# Shaping a minibinder against a MarR regulatory protein

Our target is a MarR regulatory protein from Actinomycetes.

Here is its sequence: MLVRWFTRSDVRRRMLADRDPALSATDAWLLGRITDAGPLRLSELADWQEVDRSTMSTEIRRLEALGLVSRATDPRDGRAVLVKATRTGAARHRRTKRTARTVYAALLADWSEEDLRQAAHVAARLVETFERRSSGGGAE

And here is the 80-residue minibinder we start from: SDDSEERQIPILIALIVLILVLEIEKSGDSDSEEVQKMIDDLMTILEHLRSDIESGGGGSSIAKLVKFLFRFLEKKLRKN

Folding the sequences together gives this model.
Amino acid sequence: MLVRWFTRSDVRRRMLADRDPALSATDAWLLGRITDAGPLRLSELADWQEVDRSTMSTEIRRLEALGLVSRATDPRDGRAVLVKATRTGAARHRRTKRTARTVYAALLADWSEEDLRQAAHVAARLVETFERRSSGGGAE
Amino acid sequence: SDDSEERQIPILIALIVLILVLEIEKSGDSDSEEVQKMIDDLMTILEHLRSDIESGGGGSSIAKLVKFLFRFLEKKLRKN
């Protein structure tokens, strides 16, 4: 029902139109984080993604091979590796970000102002429930 | 207002993705090619949501939910 709607809807087509076929969803996820929050230490990125350092290093090596990120020694701590988006990587992320906002608005375009306000109220209450349970990892 | 809508739209989309994930789990057909493509598409949507939500401040409960869903789906994705 909702799965069928998503697979056949114009929403999916629009949202994925800027998708780079050479870039996996995980690659795009990491590139986006590095672009938005970088430069970041490799250890900080691994902690954020909740993976070990060797796993993150392998994933960053793939992005580096694509020319989307680069590594450098942290000038504050010569044993630390900083990861930053290249100009190409940042531009690619920025392009997909602009498209996403348009698609999100189109998804809900038929919703009245009152419907959006009511749904937002319910969503806020749901988020508060998750926050009360977040120490237990409640979304698992 | 337009400002309220922009802040709330990513929240609503994240909840829609949550419902889709639950429907996939309920179906029990996580290994099919169609479901694997769906998982990959949902992960792409979650990256767009992460970027929008974190632009607005980061560290919110909804940002944590988006990251959880992404990582959950990543574990469901088959490796070649």
């Amino acid at each position: 029902m909702l799965v069928r709607w998503f697979t056949r809807s114009d929403v999916r087509r629009r949202m994925l139109a800027d998708r780079d076929p050479a870039l996996s969803a995980t690659d795009a996820w990491l590139l986006g984080r590095i672009t938005d929050a970088g430069p970041l230490r490799l250890s900080e990125l691994a902690d954020w993604q909740e993976v070990d350092r060797s796993t993150m290093s392998t994933e960053i090596r793939r992005l580096e091979a694509l020319g989307l990120v680069s590594r450098a020694t942290d000038p504050r701590d010569g044993r630390a590796v900083l990861v930053k988006a290249t100009r190409t990587g940042a531009a690619r992320h920025r392009r997909t970000k602009r498209t996403a906002r348009t698609v999100y608005a189109a998804l809900l375009a038929d919703w009245s102002e009152e419907d959006l306000r009511q749904a937002a109220h319910v969503a806020a209450r749901l988020v508060e429930t998750f926050e009360r349970r977040s120490s237990g990892g409640g979304a698992e | 207002s337009d400002d309220s809508e922009e802040r709330q739209i990513p929240i609503l989309i994240a909840l829609i993705v949550l419902i889709l994930v639950l429907e996939i789990e309920k179906s029990g057909d996580s290994d099919s090619e169609e479901v694997q493509k769906m998982i990959d598409d949902l992960m792409t949507i979650l990256e767009h949501l992460r970027s929008d939500i974190e632009s607005g401040g980061g560290g919110s409960s909804i940002a944590k939910l988006v990251k959880f869903l992404f990582r959950f789906l990543e574990k469901k994705l088959r490796k070649n």

Every structure and effect that follows is a model's prediction, untested by experiment.

## Contacts along the binder's first and second helices

We begin with E6F/L20K/R50F/S61D. It seems from the prediction that this variant binds far less strongly than the starting design, which remains the running best. The model cannot place the variant reliably, so consider what was there before. Binder L20 rests against the target's L2, V3 and F6, while binder R50 lies along target W29 and W48 and forms a salt bridge with D36. Putting a charge in that greasy patch and removing the bridge could both be costly, though we cannot separate them from the other substitutions.

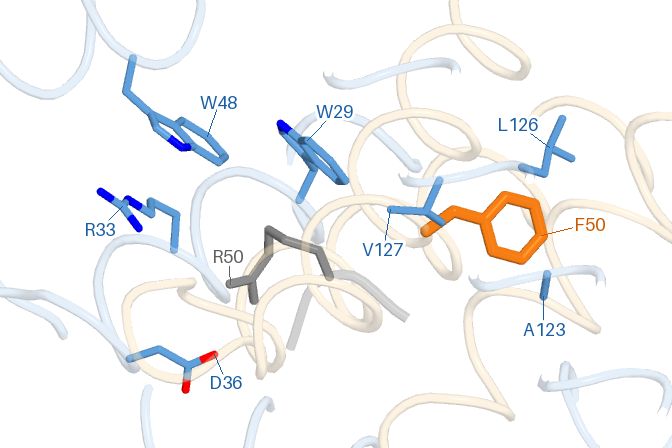
R50F is overlaid on the earlier pose, with the old side chain gray, the new one orange and target residues, including W29, D36 and W48, blue. Each close-up shows one of several predicted models, with close polar atoms joined by dashes; the description keeps to bonds found in a majority of the models.

Next comes E6I/E23L/M38F/D40A, whose predicted effect on binding is unfavorable, so we set it aside. Binder I6 gains contact with target R101, but L23 gives up a hydrogen bond to the backbone of target M1, F38 no longer reaches target T7, and A40 loses the salt bridge to target R19. The lost polar contacts may outweigh the gain.

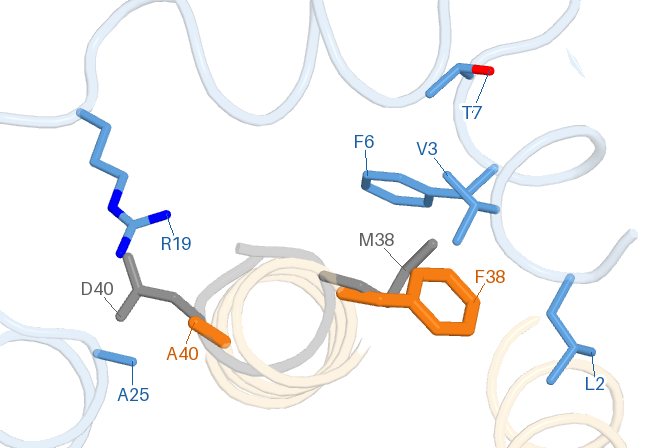
M38F and D40A are shown with target V3, F6, T7, R19 and A25.

Now take E47R alone. The model places it below the running best. The binder's arginine keeps the glutamate's contacts with target A28 and W29 and adds a hydrogen bond to T96. Elsewhere, however, binder I13 and H48 lose their packing against target L107 and Y104, respectively. Perhaps accommodating the longer side chain disturbs that surface. We keep E47.

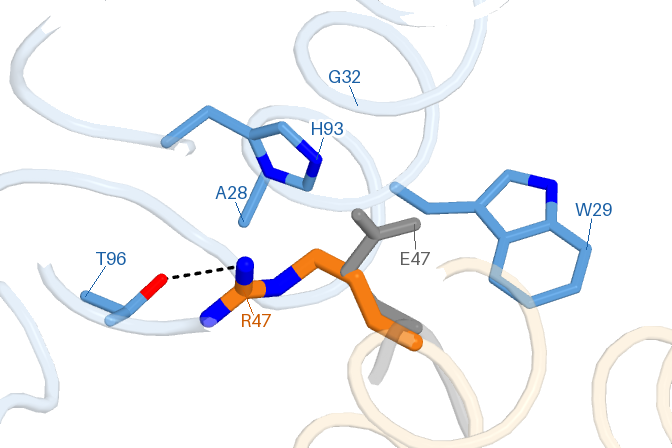
E47R is shown with target A28, W29, H93 and T96.

For Q8R, the model returns essentially unaltered binding, and the running best stands. Binder Q8 sits against target A120. The arginine instead pairs with target E113 but also approaches the positive R117, so attraction and repulsion may roughly cancel.

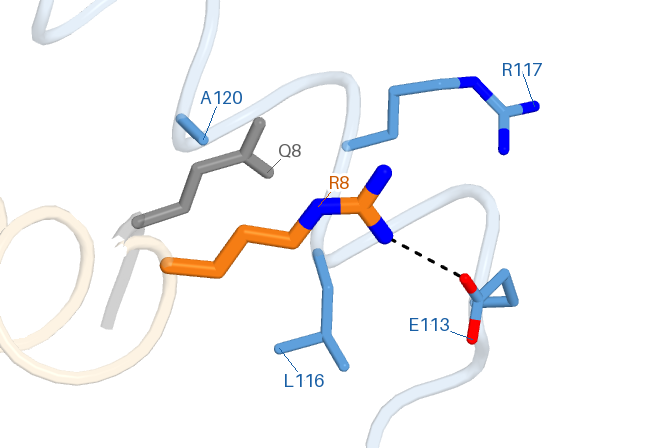
Q8R is shown with target E113, L116, R117 and A120.

We then evaluate M38S/D41Q/M43T/S51R, which hurts predicted binding badly and is dropped. No dependable structure emerges. In the running best, binder M38 covers target V3, F6 and T7, binder D41 forms salt bridges with target R12 and R19, and binder S51 hydrogen-bonds to target D36 and H93. Shrinking the methionine, neutralizing the acid and crowding the serine's site are all plausible causes.

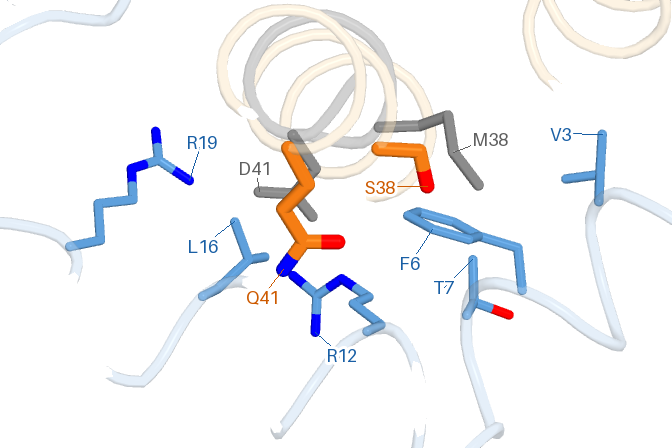
D41Q and M38S are overlaid on the earlier pose beside target V3, F6, R12 and R19.

## Around the target's C-terminal helices

Our next step is E6F/L12I/S61E/I62H. In the model, this variant seems to bind more strongly, and it becomes the running best. Binder I12 keeps leucine's contacts with target L108 and A119 and also reaches W111 and L116. Binder E61 lies against target V127 as well as E131, H62 meets target A124 instead of V127, and the binder's new F6 finds no lasting partner. A better hydrophobic fit at position 12 is an attractive explanation, but the step does not isolate it.

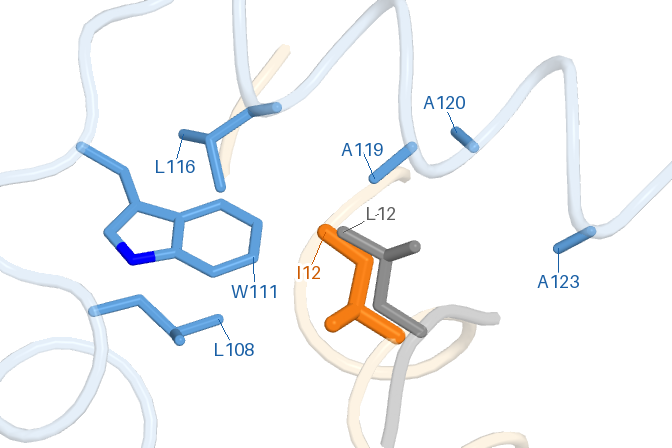
L12I is shown with target L108, W111, L116 and A119.

What about S55D? Its computed effect is unfavorable, so the serine stays. In the running best, binder S55 has no stable target contact, whereas the aspartate forms a salt bridge with target K97. That contact does not explain the loss. One possibility is that another acid near the binder's own D52 and E54 costs more than the bridge returns.

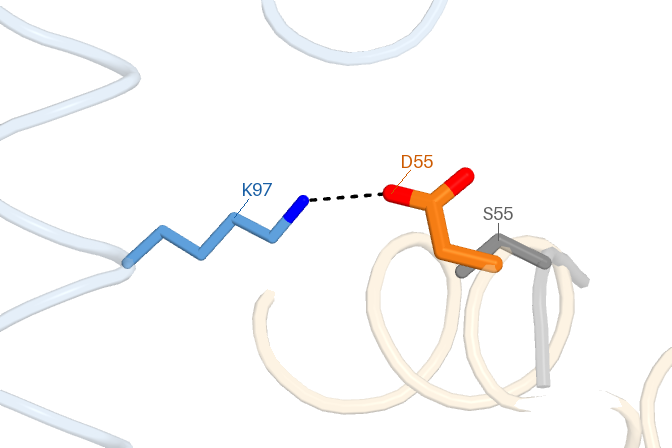
S55D is shown with target K97.

## The surface around target W29

We move to I24V/M43Q/E47Q/F72K, which the calculation puts far below the running best, so we discard it. Its position on the target is uncertain. Before the change, binder M43 touches target A25 and binder E47 touches target A28 and W29. Binder I24 and F72 have no persistent target partners, so the damage could lie in the binder's own folding as well as at the interface.

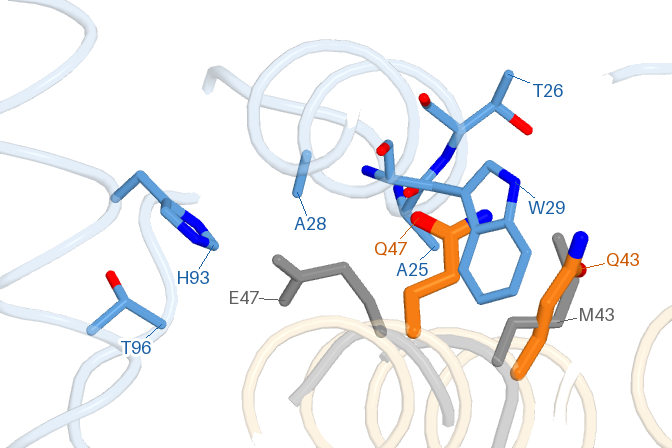
E47Q and M43Q are overlaid on the earlier pose beside target A25, A28 and W29.

For F70Y, the model reports severely impaired binding, and we keep the phenylalanine. Binder F70 nestles against target A25, T26 and W29, while tyrosine retains only W29. Binder D40 and T44 also lose their polar links to target R19, and binder R50 loses its hydrogen bond to the backbone of target G32. Notice that we have added just a hydroxyl group. It may fit poorly enough here to shift the neighboring helix.

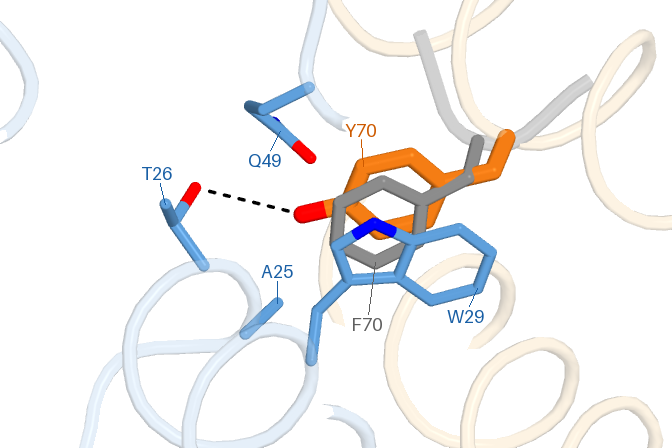
F70Y is shown with target A25, T26, W29 and Q49.

## Contacts near target Y104 and V127

We evaluate I13L/K37R/K64R next. It hurts binding in the model and is left behind. Binder L13 still meets target Y104, and the arginines only graze target R12 and E131, as the lysines did. These local contacts explain little. Farther away, some contacts appear and others vanish, including the salt bridge from binder D52 to target R101, so the cost may be indirect.

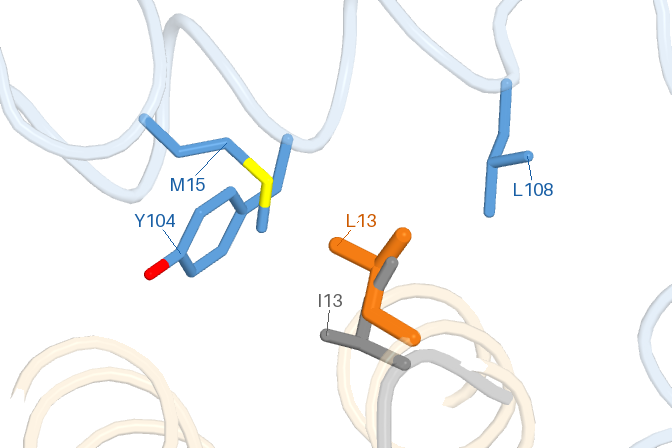
I13L is shown with target M15, Y104 and L108.

Now consider L65A. This variant seems, by prediction, to bind far less strongly than the running best, so the leucine stays. Binder L65 leans on target V127, and with alanine there the model cannot settle on a bound arrangement. Because this substitution comes alone, we can infer that leucine's bulk matters, whether for touching the target or for bracing the binder's helices.

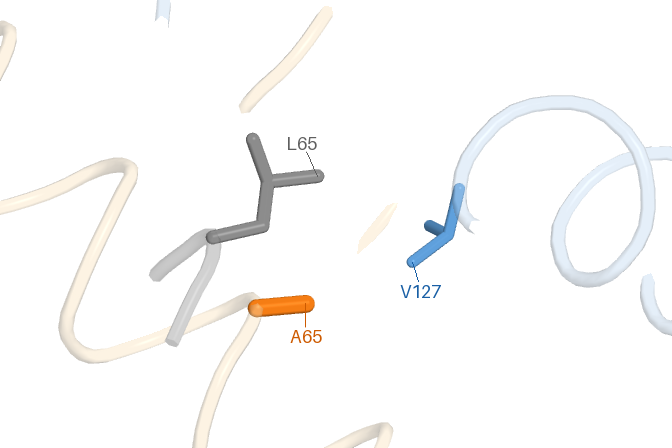
L65A is overlaid on the earlier pose beside target V127.

For F6L/E23K/L46I/E61L, the predicted effect is strongly unfavorable, and none is kept. Binder L61 adds contact with target E128, while positions 6 and 46 contribute little before or after. Binder K23 loses the glutamate's hydrogen bond to the backbone of target V3. An acid generally suits the exposed backbone amides at the start of a helix, which makes this charge reversal a reasonable suspect, though an unproven one.

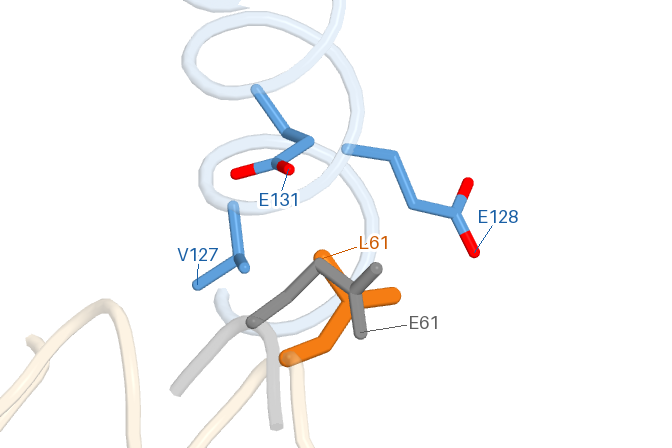
E61L is shown with target V127, E128 and E131.

Next is I16V/I45E/L65Y/K75Q. Modelling places it far below the running best, and we drop it too. Without a trustworthy structure, we reason from the old contacts. Binder I45 sits against target F6 and M15, an unwelcoming place for a charge, and tyrosine may fit poorly where binder L65 meets target V127. Either could contribute.

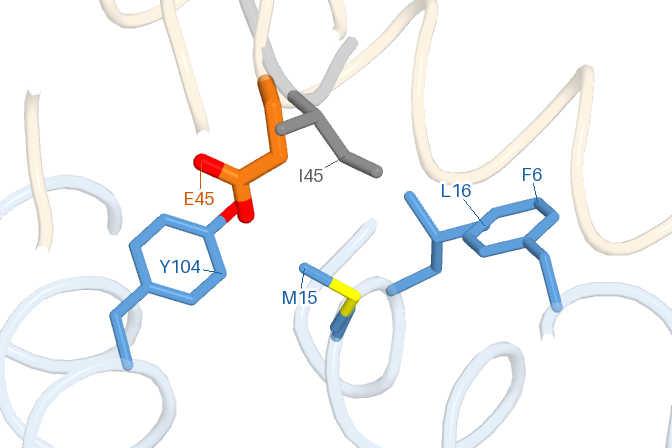
I45E is overlaid on the earlier pose beside target F6, M15, L16 and Y104.

## Around target E50, R101 and F130

With F6Q/I19L/R71Q/F72M, the model gives roughly unchanged binding, so the running best stays. Binder L19 preserves contact with target L2, and positions 6 and 72 remain without regular partners. Binder Q71 loses the arginine's hydrogen bond to the backbone of target Q49. That bond may be dispensable, unless another substitution compensates.

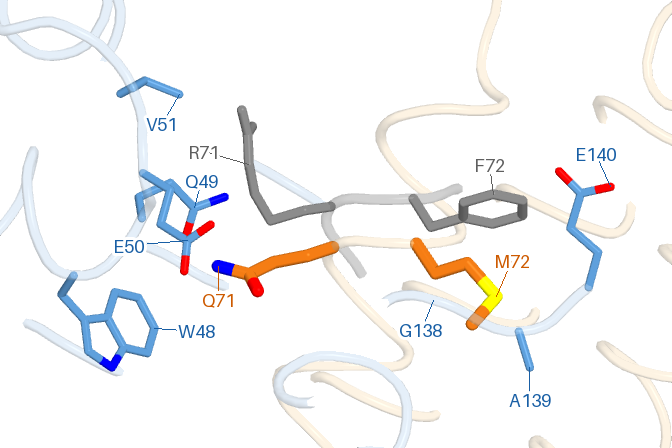
R71Q and F72M are shown with target residues including W48, Q49, E50 and V51.

We then evaluate D52L, which helps predicted binding and joins the running best. Binder D52 had a salt bridge with target R101, whereas leucine packs among target K97, R101 and Y104. Binder S55 also regains a hydrogen bond to target K97. Remember that lysine and arginine have long hydrocarbon stems. Together with the tyrosine ring, they probably offer a better site for a hydrophobic group than their charges would suggest.

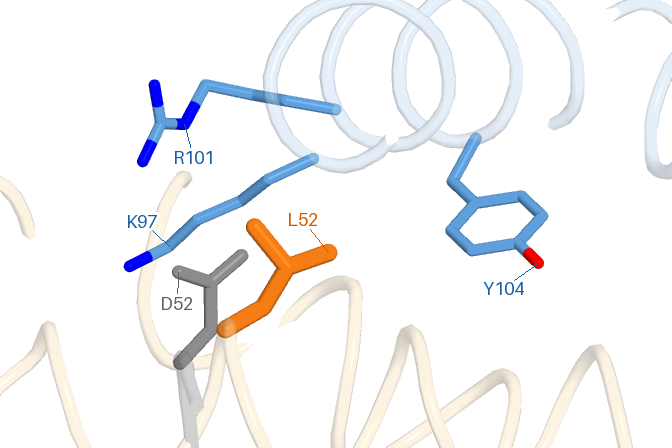
D52L is shown with target K97, R101 and Y104.

On that background we try L15A/I16L/R71I. The variant seems to bind more strongly in the prediction, and we carry it forward. Binder I71 trades the backbone hydrogen bond for packing against target Q49 and E50. Binder A15 still touches target A123, and binder L16 has no consistent contact. Nearby, binder I11 gains contact with target A120 and A123, although I12 loses target W111 and I13 loses target Y104. The smaller alanine may let the first helix reseat, but the credit belongs to the set.

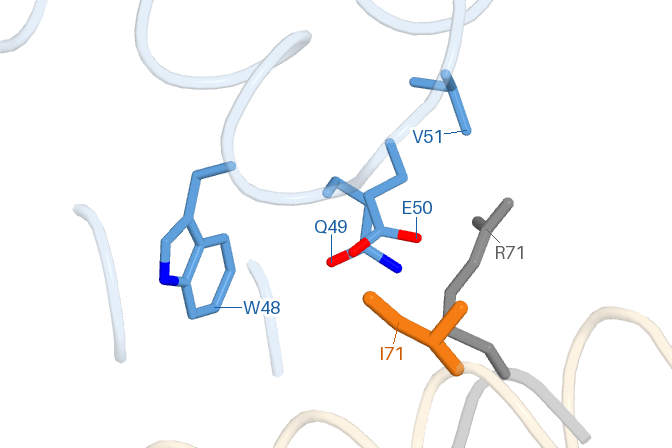
R71I is shown with target W48, Q49, E50 and V51.

Now take F6L/L18R/D41E/F70P. Its computed effect is strongly unfavorable, with no reliable placement on the target, and we reject it. Binder L18 had been lying against the hydrophobic target residues L126, V127 and F130, where arginine should fit poorly. Proline removes the binder's ring from target W29 and may disrupt the third helix, while the longer acid at position 41 may misalign the bridges to target R12 and R19. We cannot tell which matters most.

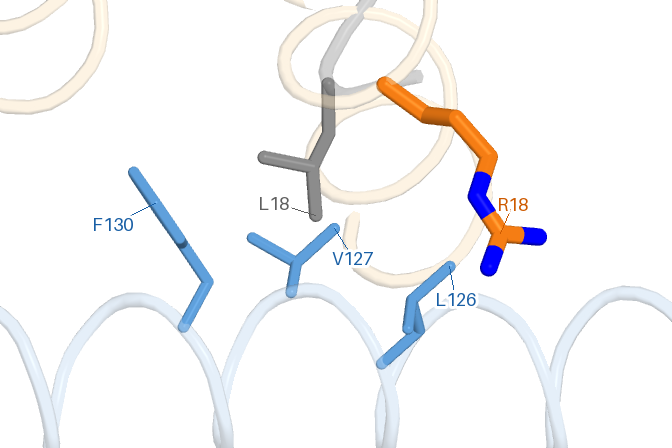
L18R is overlaid on the earlier pose beside target L126, V127 and F130.

## The whole interface

The best design overall carries E6F/L12I/L15A/I16L/D52L/S61E/I62H/R71I. It is predicted to bind far better than the starting design, and the model is confident in its interface.

Here is its sequence: SDDSEFRQIPIIIAALVLILVLEIEKSGDSDSEEVQKMIDDLMTILEHLRSLIESGGGGSEHAKLVKFLFIFLEKKLRKN

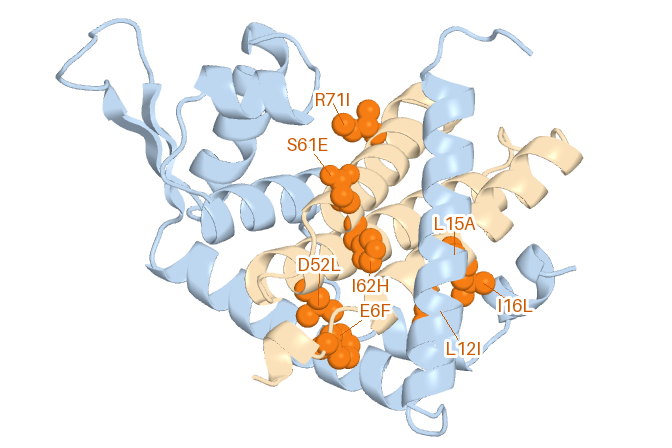
The whole final complex is shown with the target pale blue, the binder pale orange and the side chains that differ from the start as orange spheres.

So what does this target want? The predictions favor well-fitted hydrophobic side chains across the binder's helices. Binder I12 sits by target L108 and L116, with a small A15 nearby. Binder L18 and L65 meet the surface around target V127, and binder L20, M38 and I45 surround target F6. The clearest evidence, from single substitutions, favors leucine at binder positions 52 and 65 and phenylalanine at 70, against target W29. Isoleucine at 71 also appears suitable, though it arrives as part of a set.

Among polar residues, the predictions favor keeping the binder's E47 and S55. Grouped substitutions more tentatively support binder E23 at the target's N-terminus, D41 by target R12 and R19, and R50 and S51 by target D36.

They argue against putting charges into hydrophobic patches, trimming binder L65 to alanine or adding a hydroxyl to binder F70. They also caution against counting on salt bridges: a new one at position 8 or 55 brings no predicted gain, while trading the one at position 52 for hydrophobic packing does.